The target is a transcriptional repressor from a Flavobacteriales bacterium.

Target sequence: MSLAKEILKSNGLKLTENRRVILNQFISTEYALSYSDINSMIKRKLDKVTVYRTLKSFEESGIIHEVVDGGSQVKYALCNSNSCSSEHHNDTHIHFKCNDCEKTYCIDDIMIPRIKLPSQFQQESQSVFIQGKCEKCKTAI

Starting binder sequence: MERYEYEVNGHKLIVEVDKEKQYVKIFWKGVSIYSDIDDDGLVLAILTDKKGKEIQVKFKVPLENQ

In silico complex, binder last:
Amino acid sequence: MSLAKEILKSNGLKLTENRRVILNQFISTEYALSYSDINSMIKRKLDKVTVYRTLKSFEESGIIHEVVDGGSQVKYALCNSNSCSSEHHNDTHIHFKCNDCEKTYCIDDIMIPRIKLPSQFQQESQSVFIQGKCEKCKTAI
Amino acid sequence: MERYEYEVNGHKLIVEVDKEKQYVKIFWKGVSIYSDIDDDGLVLAILTDKKGKEIQVKFKVPLENQ
């Protein structure tokens, strides 16, 4: 069974080999991936335009979302079904960056308190960025 | 799998097309790079040689009939 094939179909995207290969990398990886990460992890040498268009297509379909972690490259992470709806204007994301290995994780199980803004401001989204040590790095000898 | 020869901006490309899986494999200067084909048969790619030189290529491949 191909989880990548199921995800592409359920999000209205035609199955192509390059889409399958890239999506499998997100499925198998617990942290956010940049273009450089994808290029180094996938043994097939993909051209930049193919990778860029694939990531944009996945983002527009709600398969992946952008992760901003202060690094030099944009990173992306696989969405769970409840956090990346194109119809959720107030979606909340918690991103955790490990300062030792530079990997950034999405944390989905934590409620972020609602913030009451002054009336002249209208909130459209909220994100929380946390830095520290991930499980592997905090236990490394 | 069908094989085509193209010349784009003075660069010779050998292109292998997989119509069922909808990708191409582009051979240029001894390297191979995989790229997508859009629904109209258009390929737009940035090719990088072993020295890091990049070129942008745009060409059309046949999807059904020659």

All structures and binding outcomes here are computer predictions, not measurements.

Due to K19R, the predicted interaction is reinforced. Neither lysine nor arginine at this binder loop position makes steady contact with the target. The nearby binder residue K21 gains packing against target E17, so the benefit may be indirect. The variant replaces the starting design as the reference.

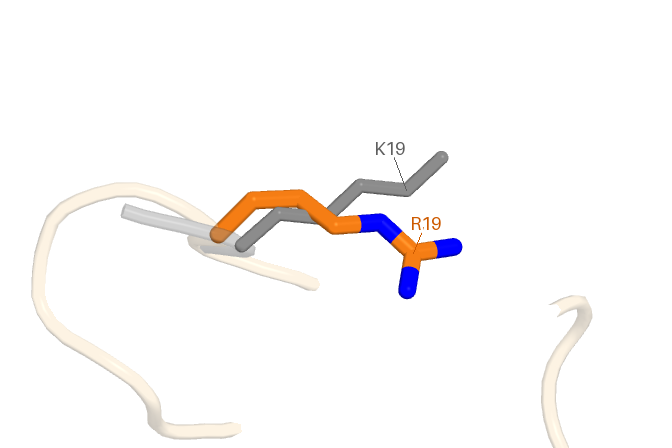
K19R, with no target residue near enough to draw; close-ups show old side chains in gray, new ones in orange and target residues in blue. Only one of the repeated predictions is pictured each time, with dashes for its possible hydrogen bonds; the description keeps to bonds found in a majority of the models.

The Y34M/D36T variant looks like a far worse binder than the reference, and the model cannot dock it reliably. In the reference, Y34 in strand 4 rests against target R44 and pairs its backbone with target K45 and D47. The loop residue D36 hydrogen-bonds to target N18 and T50. Either substitution could be responsible.

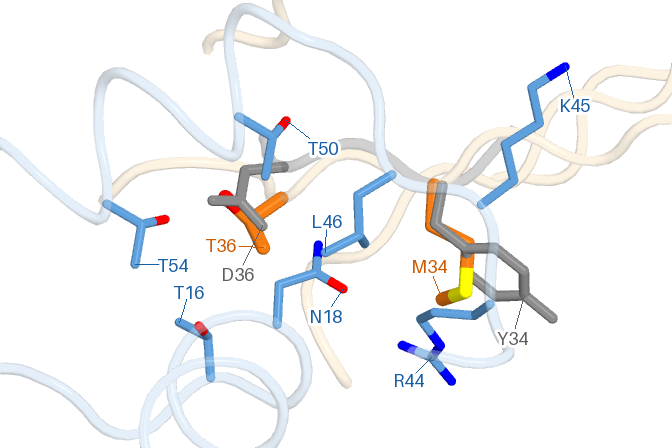
Y34M/D36T overlaid on the reference pose, near target N18, R44, K45 and T50.

Against the target, the A45K form is predicted to perform far worse than the reference. A45, in strand 5, sits against target D47. A lysine might seem a natural partner for that acid, but no convincing complex emerges, perhaps because a long side chain does not fit.

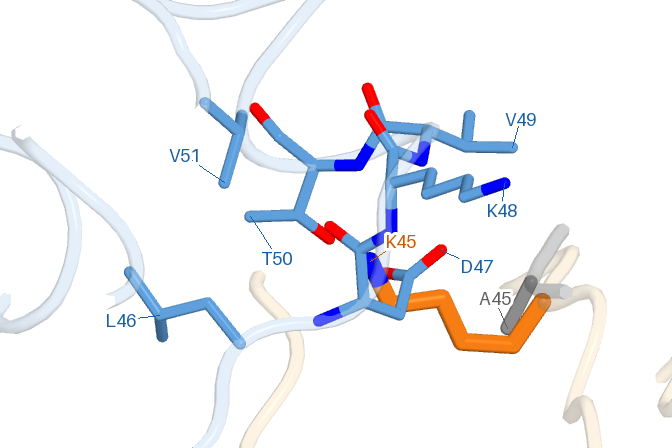
A45K overlaid on the reference pose, near target D47, K48 and V49.

In the S32D variant, predicted binding is diminished. Both serine and aspartate at this strand 4 position only graze target K45, and the new negative charge forms no salt bridge. The contacts do not explain the decline.

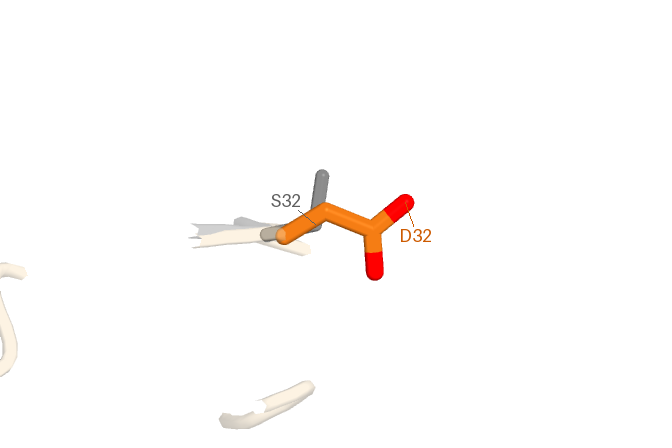
S32D, with no target residue close enough to draw.

For this binder, Q22R hinders predicted binding. Q22, in strand 3, hydrogen-bonds to target K14 and lies against T16. Arginine packs against both but gives up the hydrogen bond and brings a positive charge close to the lysine, a likely source of repulsion. Binder S35 also loses its backbone hydrogen bond to target N18.

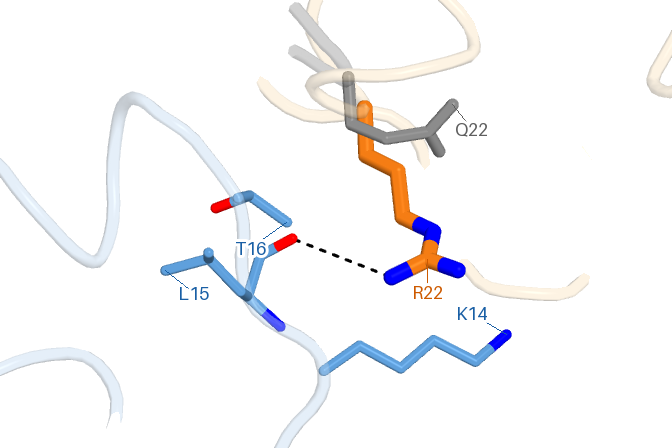
Q22R beside target K14, L15 and T16.

With A45M, the binder is expected to hold the target far less firmly, and its placement becomes uncertain. Uncharged methionine fares as poorly as lysine beside target D47, which points to size rather than charge as the problem.

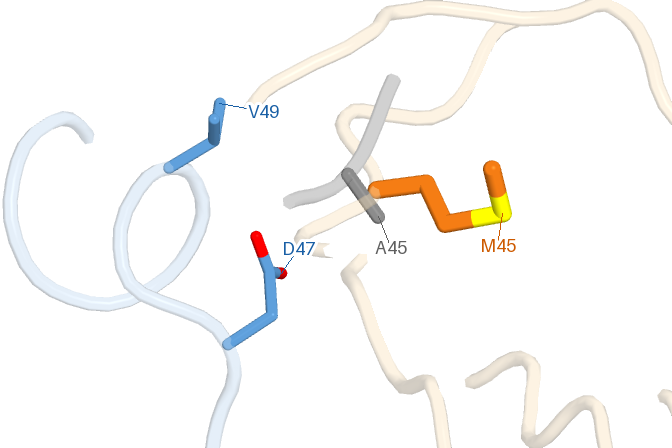
A45M overlaid on the reference pose, near target D47 and V49.

Due to Y23H/D36K, the modelled interaction is severely undermined, leaving no trustworthy arrangement to inspect. Y23, in strand 3, normally packs against target E17, while D36K reverses the charge of a residue bonded to target N18 and T50. Both variants that alter D36 fare badly, but neither isolates it.

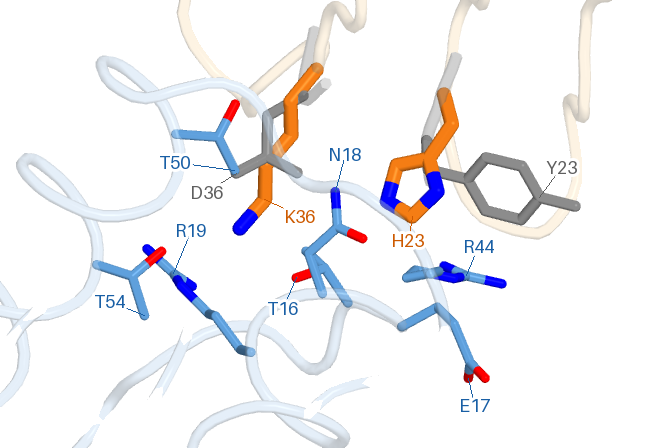
Y23H/D36K overlaid on the reference pose, near target E17, N18, R44 and T50.

The Y34E/L44E variant looks like a much worse binder than the reference, with no dependable docking. It removes the ring lying against target R44, along with a strand 5 leucine that touches target V49 and R53. Acids could in principle pair with those arginines, but the lost nonpolar surface may matter more.

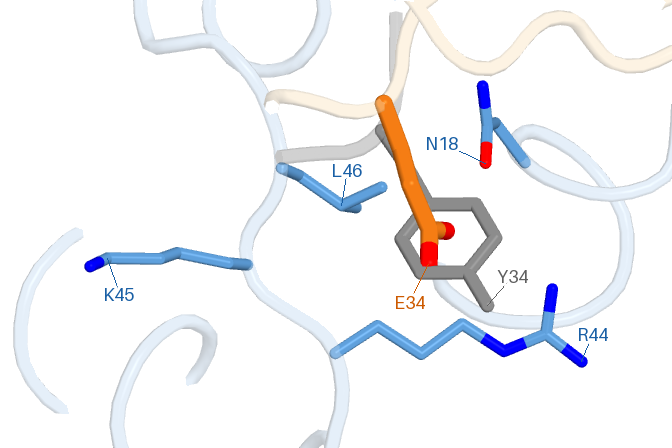
Y34E beside target N18, R44, K45 and L46.

Against the target, the Y34P/L44I form is predicted to perform far worse than the reference, again without a reliable complex. Proline lacks the amide hydrogen that tyrosine can offer in backbone pairing with target K45 and D47. That makes it the likelier cause, although the milder L44I is not tested separately.

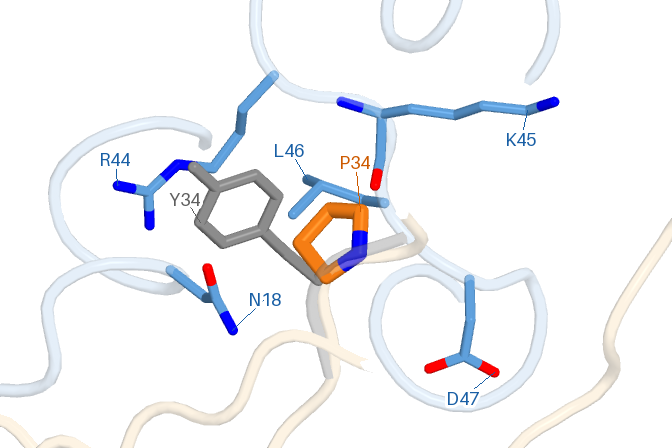
Y34P overlaid on the reference pose, near target R44, K45 and D47.

In the I33W variant, predicted binding is enhanced. Like isoleucine, tryptophan at this strand 4 position lies against target K45, L46 and D47, and its broad ring plausibly covers that loop more fully. Binder V31 gains contact with target K45, while binder S35 loses its hydrogen bond to target T50. This variant, carrying K19R/I33W, becomes the reference.

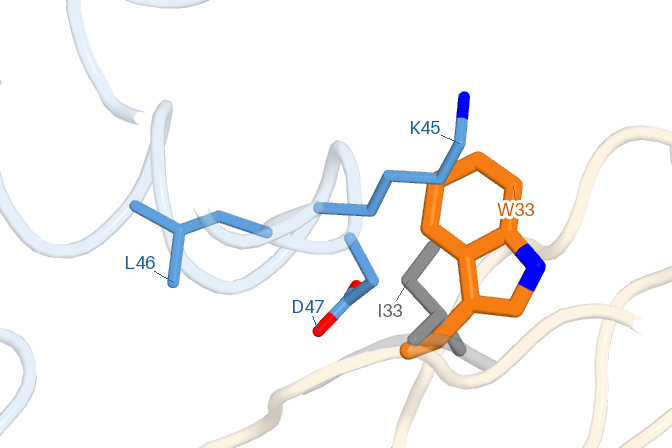
I33W beside target K45, L46 and D47.

For this binder, K21E greatly hinders predicted binding. The loop residue K21 packs against target E17 and shares a backbone hydrogen bond with it. Glutamate loses both contacts and sets one negative charge beside another. The likely repulsion seems to spread, since binder Q22, W33 and S35 lose contacts with target T16, L46 and N18, respectively.

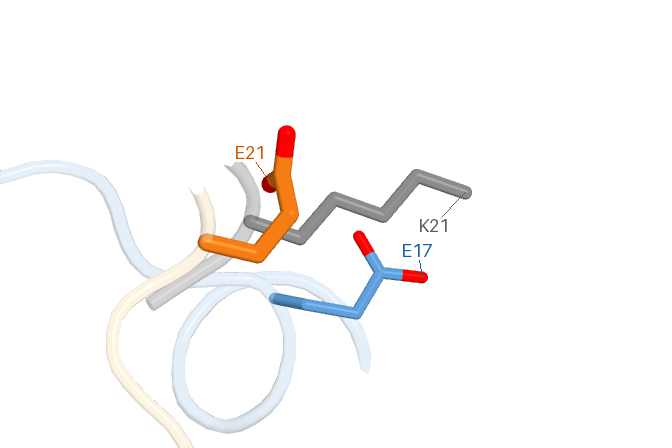
K21E beside target E17.

With Y34V, the binder is expected to hold the target much less firmly, and the model finds no reliable placement. This variant isolates position 34. Valine suits strands and can still form backbone hydrogen bonds, so the missing ingredient is probably the aromatic ring against target R44.

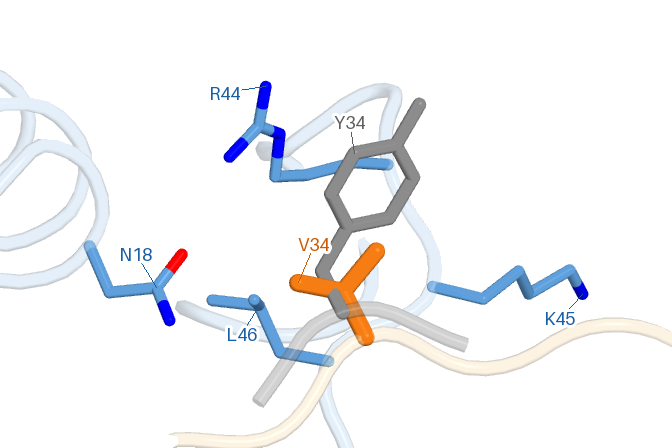
Y34V beside target N18, R44, K45 and L46.

Under I46M, the predicted interaction is essentially undisturbed. This strand 5 residue keeps its backbone hydrogen bond to target D47 and its packing against K48, but loses contact with V49. The position seems to accept either hydrophobic side chain. The reference keeps isoleucine.

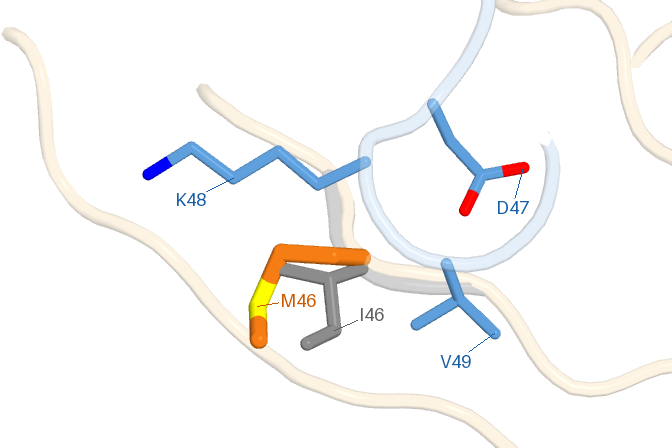
I46M beside target D47, K48 and V49.

The Y23S/I46M variant looks like a better binder than the reference. Where tyrosine leans on target E17, the small serine hydrogen-bonds to target N18 and R44. M46 keeps the backbone bond to target D47 and here touches V49 instead of K48. Binder W33 gains a hydrogen bond to target D47, and binder S35 switches its bond from D47 to T50, while binder V31 and W33 lose packing against target K45 and L46, respectively. Since I46M alone is neutral, Y23S probably supplies the gain, though it may depend on the methionine. Both substitutions enter the reference.

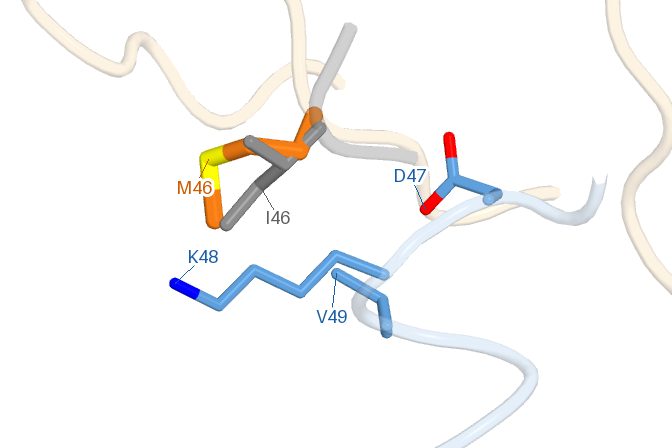
I46M beside target D47, K48 and V49.

Against the target, the A45Y form is predicted to perform far worse than the reference and cannot be placed with confidence. By now A45 only brushes target D47 and V49, yet tyrosine fares like lysine and methionine. A residue with little contact may still need to be small.

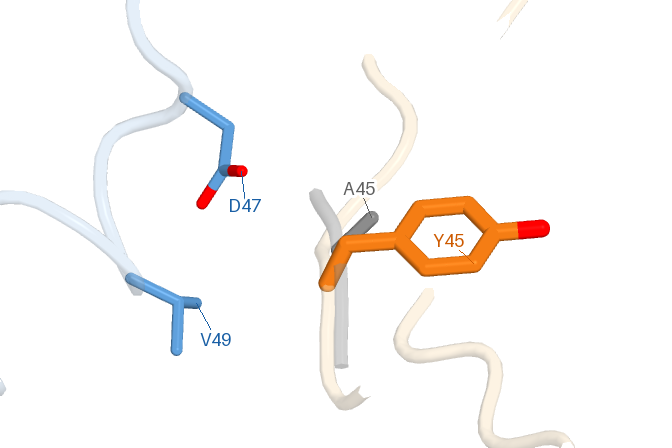
A45Y overlaid on the reference pose, near target D47 and V49.

In the L44M variant, predicted binding is preserved. Leucine and methionine both make only glancing contact with target D47, V49 and R53, so exchanging these similar side chains changes little. The reference keeps leucine.

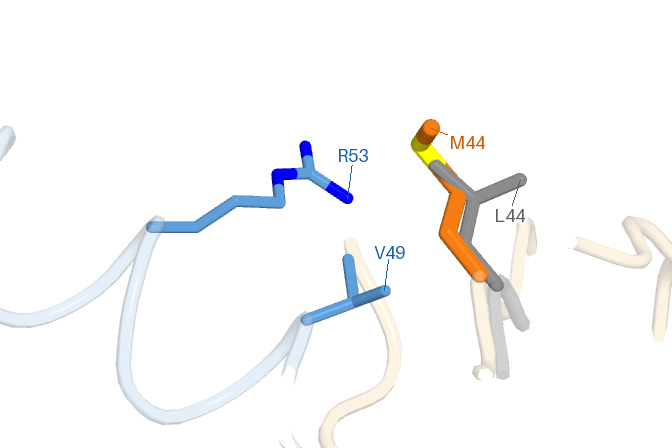
L44M beside target V49 and R53.

For this binder, K21R/D39H strongly hinders predicted binding. Arginine retains the lysine's backbone bond and packing with target E17. In contrast, histidine at loop position 39 loses the aspartate's salt bridge to target K14 and makes no steady contact. That loss is the likelier cause, although neither substitution is tested alone.

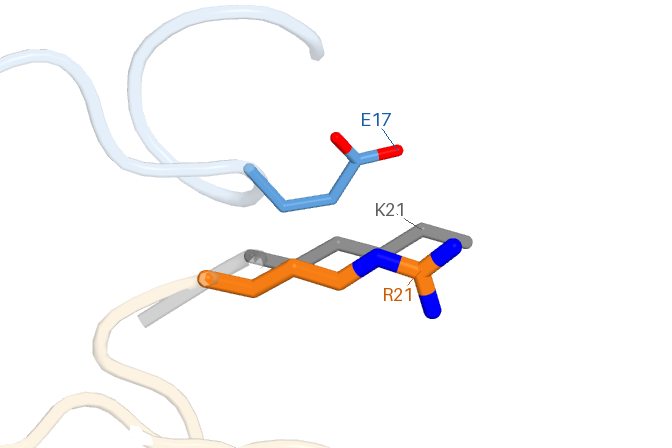
K21R beside target E17.

With Y34E, the binder is expected to hold the target far less firmly. Glutamate keeps the backbone pairing with target K45 and D47 and even forms a salt bridge with R44. However, binder S23 loses its hydrogen bonds to target N18 and R44, and binder W33 loses its bond to D47. New contacts from binder S35 to target D47 and binder D36 to target T16 do not compensate. The tyrosine ring apparently supports the surrounding network in a way that a complementary charge cannot.

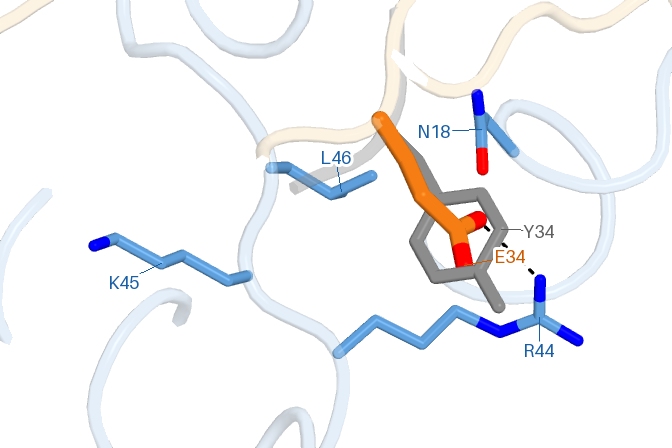
Y34E beside target N18, R44, K45 and L46.

Due to L44P, the predicted interaction is badly undermined, and no credible complex remains. Leucine has little contact to lose with target D47, V49 and R53, and methionine is tolerated here, so proline probably distorts the binder's strand 5.

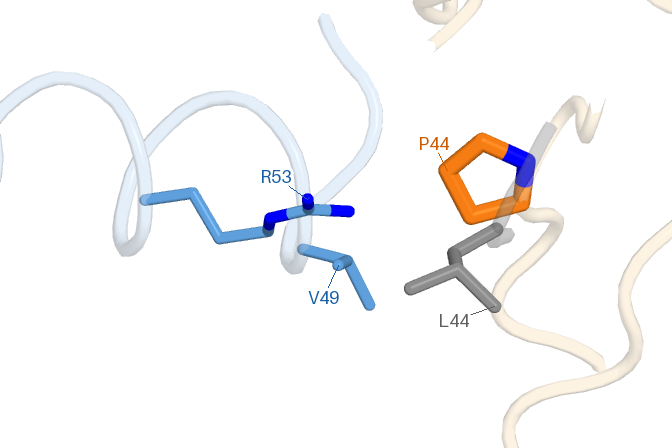
L44P overlaid on the reference pose, near target V49 and R53.

The best design overall carries K19R/Y23S/I33W/I46M. It is predicted to bind far better than the starting design, with a confidently modelled interface.

Final binder sequence: MERYEYEVNGHKLIVEVDREKQSVKIFWKGVSWYSDIDDDGLVLAMLTDKKGKEIQVKFKVPLENQ

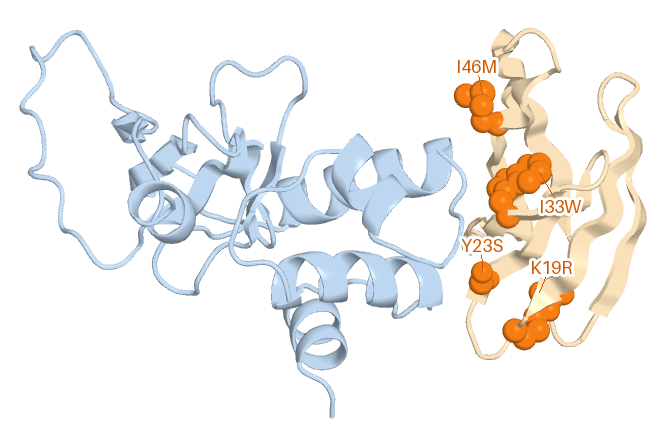
The final complex, with the target in pale blue, the binder in pale orange and the substituted side chains as orange spheres.

The predictions favor a binder that pairs its backbone with the target loop at K45 and D47 and covers that loop with aromatic side chains: tryptophan at binder position 33, and tyrosine at 34 against target R44. A small polar serine at 23, tested only with M46, reaches target N18 and R44, while binder S35 and D36 bond to target N18 and T50. Binder positions 44 and 46 accept methionine in place of leucine and isoleucine, and arginine is preferred at 19 despite making no steady contact.

Around this core, the favored design matches the target's charges, with binder K21 near target E17, binder Q22 and D39 meeting target K14, and binder E54 paired with target K48. The predictions argue against like charges at binder positions 21 and 22, aspartate at 32, loss of the ring at 34, anything bulky at 45, and proline in the contacting strands. Replacing D36 or D39 also looks risky, though that evidence comes only from double substitutions.